# Mutating a minibinder against a DUF2867 domain-containing protein

The target was a DUF2867 domain-containing protein: MKVEFNDQGSVSVITVTSSVFEFRRHNRAIDVALLLTPEMTSQSSGFFIMKTILSGKTHHVLRAYKHLLREAKR

The starting minibinder was: QNLFSENFKFNWNSNMIIKYIIEEASKAASKAIVKEIEEAAKKLSKEDLQEAALDLVDLEDGDDAAYKRFIKRMKKKLKQ

All structures and effects described here are predictions from a structural model, unverified by experiment.

## Asp58 to Trp

Mutating Asp58 to Trp was predicted to harm binding. It replaced an acid in the binder's third helix with a bulky aromatic, but neither version docked convincingly, so no contact could explain the loss.

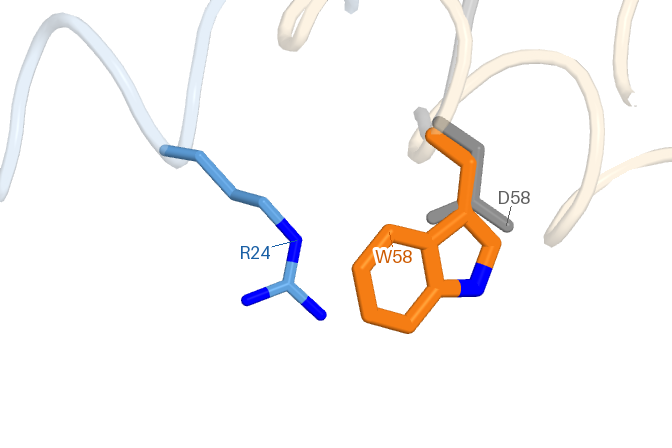
Asp58 to Trp near target Arg24, old binder overlaid on the new pose, with the old side chain gray, the new orange and the target's residues blue. These views use one predicted model apiece and draw its polar contacts as dashes; the description keeps to bonds found in a majority of the models.

## Leu3 to Phe

Introduced into the working design, still the starting sequence, Leu3 to Phe produced no net change in predicted binding. Enlarging this hydrophobic loop residue left the binder's placement uncertain, and the mutation was dropped.

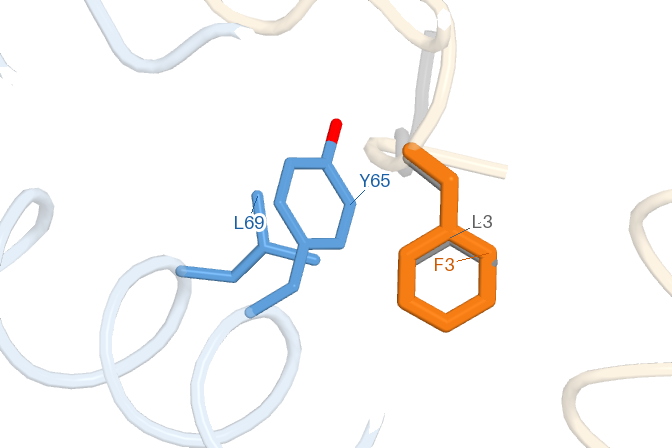
Leu3 to Phe, with target Tyr65 and Leu69.

## Tyr20 to Leu

Tyr20 to Leu was predicted to weaken binding. The binder's first helix gave up an aromatic ring and a hydroxyl, though with neither complex reliably placed, I could not tie the loss to either.

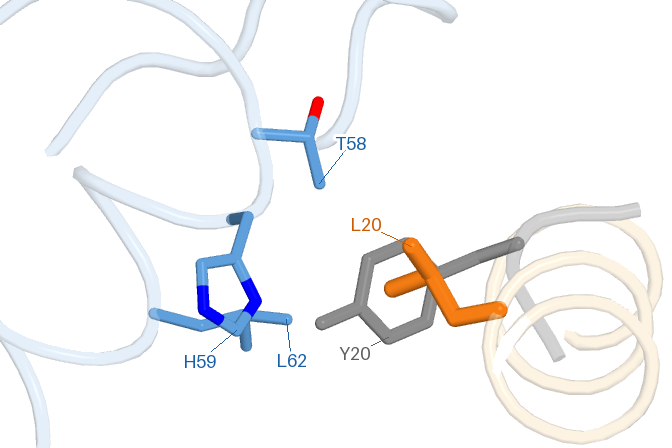
Tyr20 to Leu, with target Thr58, His59 and Leu62.

## Asn7 to Trp and Asn11 to Gln

Predicted binding with Asn7 to Trp and Asn11 to Gln trailed that of the working design. Both enlarged side chains on the binder's first strand, but docking remained too uncertain to say why the pair did worse.

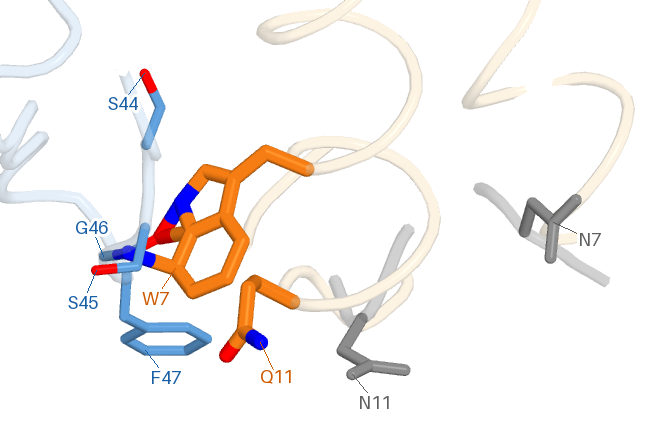
Asn7 to Trp and Asn11 to Gln, old binder overlaid on the new pose, with target Ser44, Ser45, Gly46 and Phe47.

## Trp12 to Met and Met16 to Ser

Following Trp12 to Met and Met16 to Ser, predicted binding was enhanced, and a credible complex appeared for the first time. Met12, in a loop, lay against target Phe5 and Asp7, while Ser16, in the first helix, hydrogen-bonded to that same aspartate. A flexible methionine and a small hydroxyl plausibly suited this target strand better than their bulkier predecessors, though their contributions could not be separated. Both entered the working design.

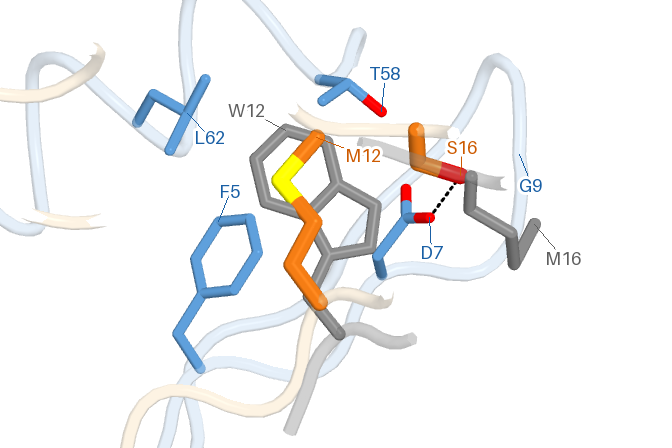
Trp12 to Met and Met16 to Ser, with target Phe5, Asp7, Gly9, Thr58 and Leu62.

## Arg69 to Lys

Arg69 to Lys was highly beneficial for predicted binding and was kept. Neither side chain at this fourth-helix position held a lasting contact with the target. Elsewhere, binder Lys9 and Leu54 gained backbone hydrogen bonds to target Tyr65 and Lys66, respectively, while binder Glu60 lost its hydrogen bond to target His59. I would infer an indirect adjustment in how the binder sat.

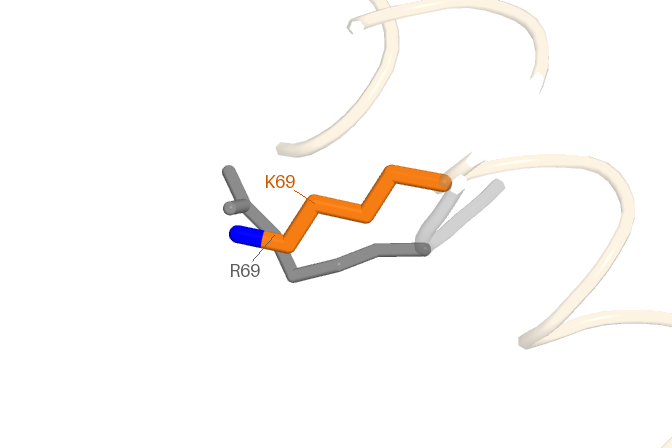
Arg69 to Lys, old binder overlaid on the new pose, with no target residue close enough to draw.

## Val57 to Gln

Val57 to Gln produced a large loss in predicted binding and was discarded. From the third helix, the valine had nestled against target Leu62, Arg63 and Lys66; with glutamine, the complex was no longer well defined. A longer, polar side chain probably fitted poorly among the leucine and the aliphatic stems of those basic residues.

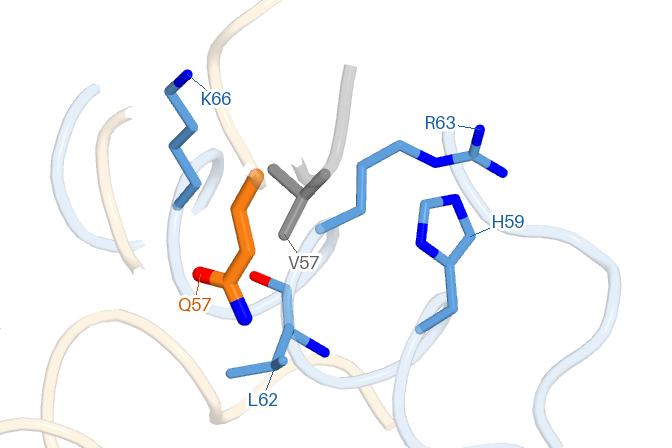
Val57 to Gln, overlaid on the earlier pose, with target His59, Leu62, Arg63 and Lys66.

## Asp55 to Gln and Glu60 to Tyr

Asp55 to Gln with Glu60 to Tyr was predicted to leave binding about the same. Binder residue 55 only grazed target Lys66 in either form. In the following loop, Tyr60 leaned on target His59, where the glutamate had made no persistent contact. The added contact brought no net benefit, and neither mutation was retained.

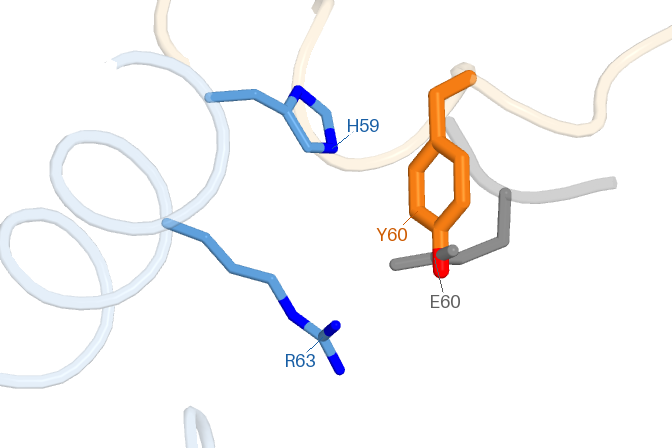
Glu60 to Tyr, with target His59 and Arg63.

## Phe10 to Tyr and Leu59 to Arg

Predicted binding with Phe10 to Tyr and Leu59 to Arg fell far behind that of the working design, and docking became unreliable. Binder Phe10 had sat among target Phe5, Leu62 and Tyr65, whereas Leu59, in a loop, had no regular partner on the target. A hydroxyl in that hydrophobic cluster was a plausible culprit, but this candidate could not exclude the arginine.

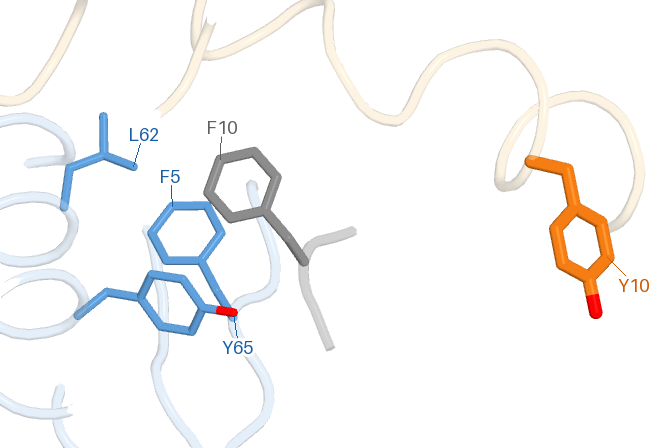
Phe10 to Tyr, overlaid on the earlier pose, with target Phe5, Leu62 and Tyr65.

## Leu54 to Lys and Glu60 to Asp

Following Leu54 to Lys and Glu60 to Asp, predicted binding was sharply reduced and the binder lost its defined placement. Leu54, in the third helix, had rested against target Lys66 and made a backbone hydrogen bond to it; Glu60 had not been engaged. Charge repulsion between the two lysines was my leading explanation, although the mutations were not separated.

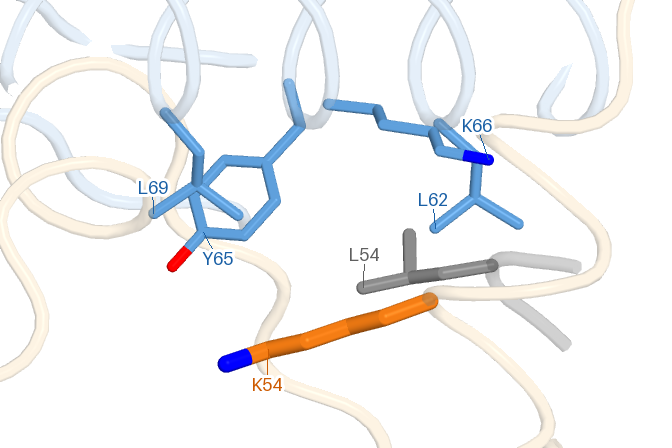
Leu54 to Lys, overlaid on the earlier pose, with target Leu62, Tyr65, Lys66 and Leu69.

## Ser16 to Asn and Glu60 to Leu

Ser16 to Asn with Glu60 to Leu was detrimental to predicted binding. Asn16 kept the hydrogen bond to target Asp7 and added packing, Leu60 reached target His59, and binder Asp61 gained a salt bridge with target Arg63. However, binder Lys9 lost its backbone hydrogen bond to target Tyr65. The additions may have come at the cost of the strand's seating, and the candidate was set aside.

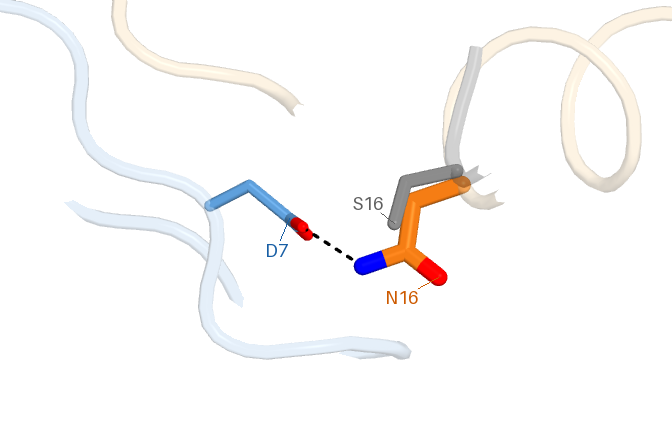
Ser16 to Asn, with target Asp7.

## Asn13 to Ser and Phe70 to Leu

Introduced into the working design, Asn13 to Ser and Phe70 to Leu produced a gain in predicted binding, and both were carried forward. Neither the loop position nor the fourth-helix position touched the target consistently, before or after, so the contacts did not explain the gain.

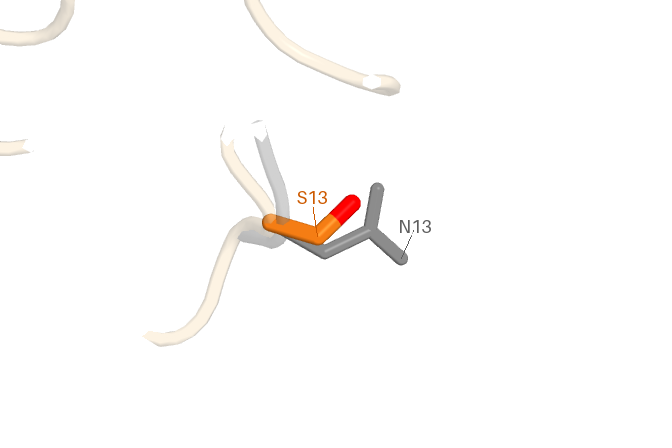
Asn13 to Ser, with no target residue close enough to draw.

## Gln1 to His

Gln1 to His was predicted to leave binding essentially unchanged, consistent with a binder N-terminus that engaged the target in neither form. The glutamine stayed.

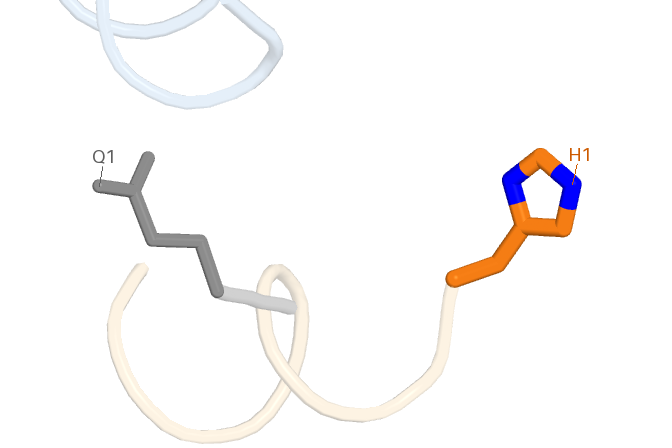
Gln1 to His, old binder overlaid on the new pose, with no target residue close enough to draw.

## Phe10 to Tyr

Predicted binding with Phe10 to Tyr alone lagged far behind that of the working design. The ring still met target Phe5, Leu62 and Tyr65, so the partners had not changed. The added hydroxyl was enough to do the damage, presumably through crowding or the cost of burying a polar group.

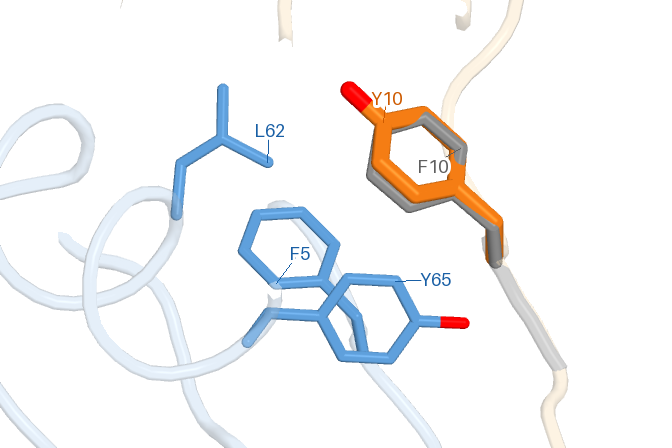
Phe10 to Tyr, with target Phe5, Leu62 and Tyr65.

## Phe8 to Ile and Leu54 to Phe

Following Phe8 to Ile and Leu54 to Phe, predicted binding was largely unaltered. On the binder's strand, Phe8 had spanned target Val3, Tyr65, Leu68, Leu69 and Ala72; isoleucine retained only Leu69. Phe54, meanwhile, spread across target Tyr65, Lys66 and Leu69, though without the backbone hydrogen bond to Lys66. One ring may have compensated for losing the other. Neither mutation was adopted.

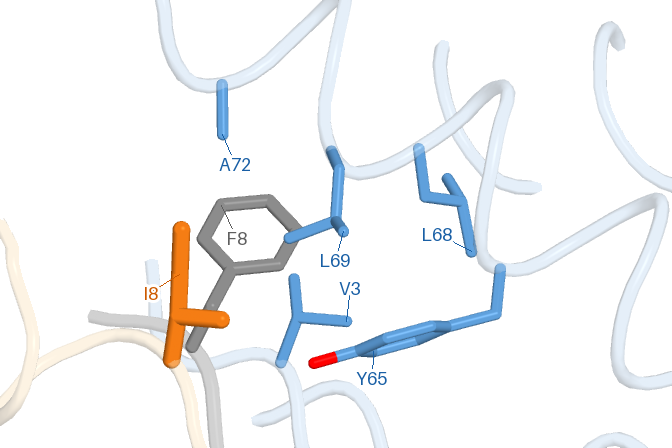
Phe8 to Ile, with target Val3, Tyr65, Leu68, Leu69 and Ala72.

## Met12 to Gly and Val57 to Ile

Met12 to Gly with Val57 to Ile was very harmful to predicted binding, leaving no trustworthy complex. Glycine removed the side chain that had covered target Phe5 and Asp7, and probably loosened the loop. Isoleucine added bulk where valine had fitted against target His59, Leu62 and Arg63. Either could have been responsible.

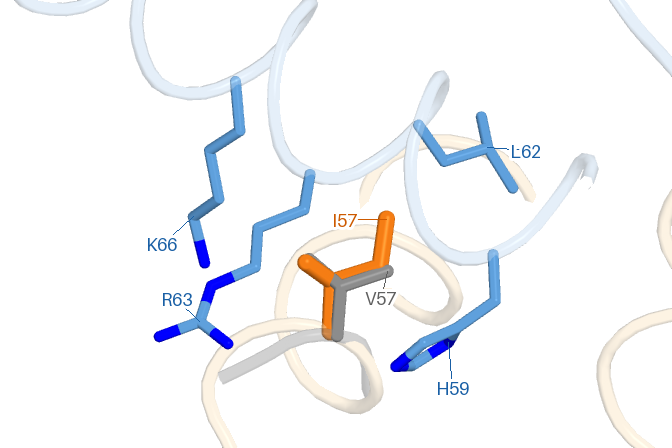
Val57 to Ile, overlaid on the earlier pose, with target His59, Leu62, Arg63 and Lys66.

## Ile22 to Val and Glu24 to Val

Ile22 to Val and Glu24 to Val together produced a large loss in predicted binding. Binder residue 22 stayed clear of the target, but Val24 lost the glutamate's contact with target His59, and binder Tyr20 came away from target Thr58. Valine is short and a poor helix former, so the pair may have both reduced reach and unsettled the first helix.

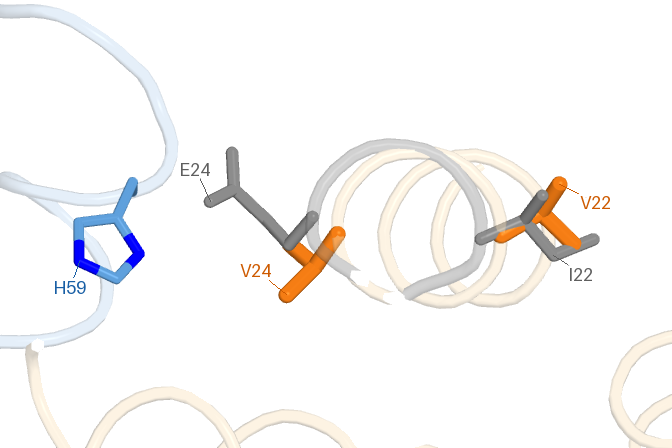
Ile22 to Val and Glu24 to Val, with target His59.

## Phe10 to Met and Leu78 to Ala

Phe10 to Met with Leu78 to Ala was predicted to strengthen binding, and both were kept. Methionine preserved the contacts with target Phe5, Leu62 and Tyr65, perhaps conforming to them better than a rigid ring. Residue 78, in the binder's fourth helix, remained outside the interface, but an indirect contribution could not be ruled out.

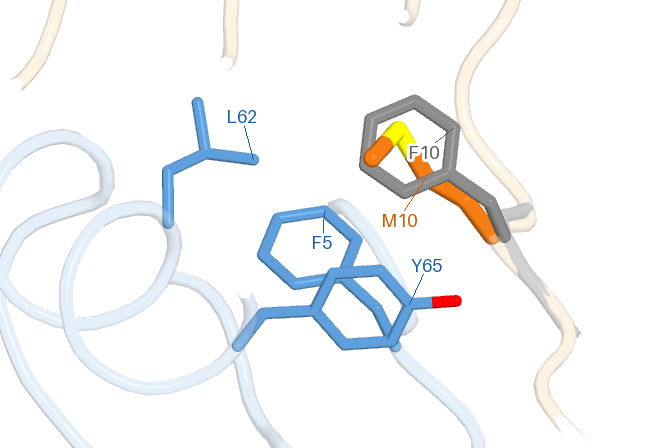
Phe10 to Met, with target Phe5, Leu62 and Tyr65.

## The final design

That last candidate was the best overall, with a well-defined complex and far better predicted binding than the start. It carried Phe10 to Met, Trp12 to Met, Asn13 to Ser, Met16 to Ser, Arg69 to Lys, Phe70 to Leu and Leu78 to Ala.

Its sequence was: QNLFSENFKMNMSSNSIIKYIIEEASKAASKAIVKEIEEAAKKLSKEDLQEAALDLVDLEDGDDAAYKKLIKRMKKKAKQ

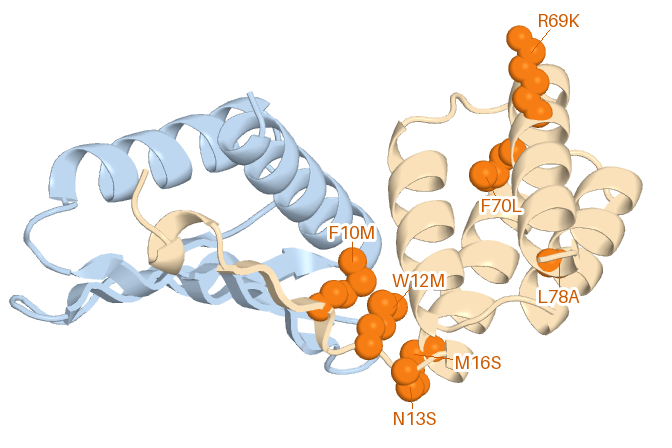
The final complex, with the target pale blue, the binder pale orange and side chains that differ from the start as orange spheres.

## What the target wants from a binder

The predictions favored a binder strand paired with the target's own, with backbone hydrogen bonds from binder Asn7, Lys9 and Asn11 to target Val3, Phe5 and Asp7. Hydrophobic side chains carried the packing: Phe8 between target Val3 and the helix around Tyr65, Met10 among target Phe5, Leu62 and Tyr65, and Met12 over target Phe5. Polar ones completed this edge, with Asn11 hydrogen-bonding to target Glu4 and Asn6, and Ser16 to target Asp7.

Along the target helix, the modelled interface favored aromatic Tyr20 and long Glu24 at target His59, a sizeable hydrophobe at binder position 54, and compact Val57 beside target Leu62. Binder Asp58 supplied an acid for salt bridges to target Lys66 and Arg70.

The clearest things to avoid were tyrosine at binder position 10 and glutamine at 57. Lysine at 54, glycine at 12, isoleucine at 57 and valines at 22 and 24 were suspect, but were tested only in pairs. Candidates that added contacts at position 60 gained nothing overall, whereas some mutations outside the interface, notably Arg69 to Lys, improved predicted binding.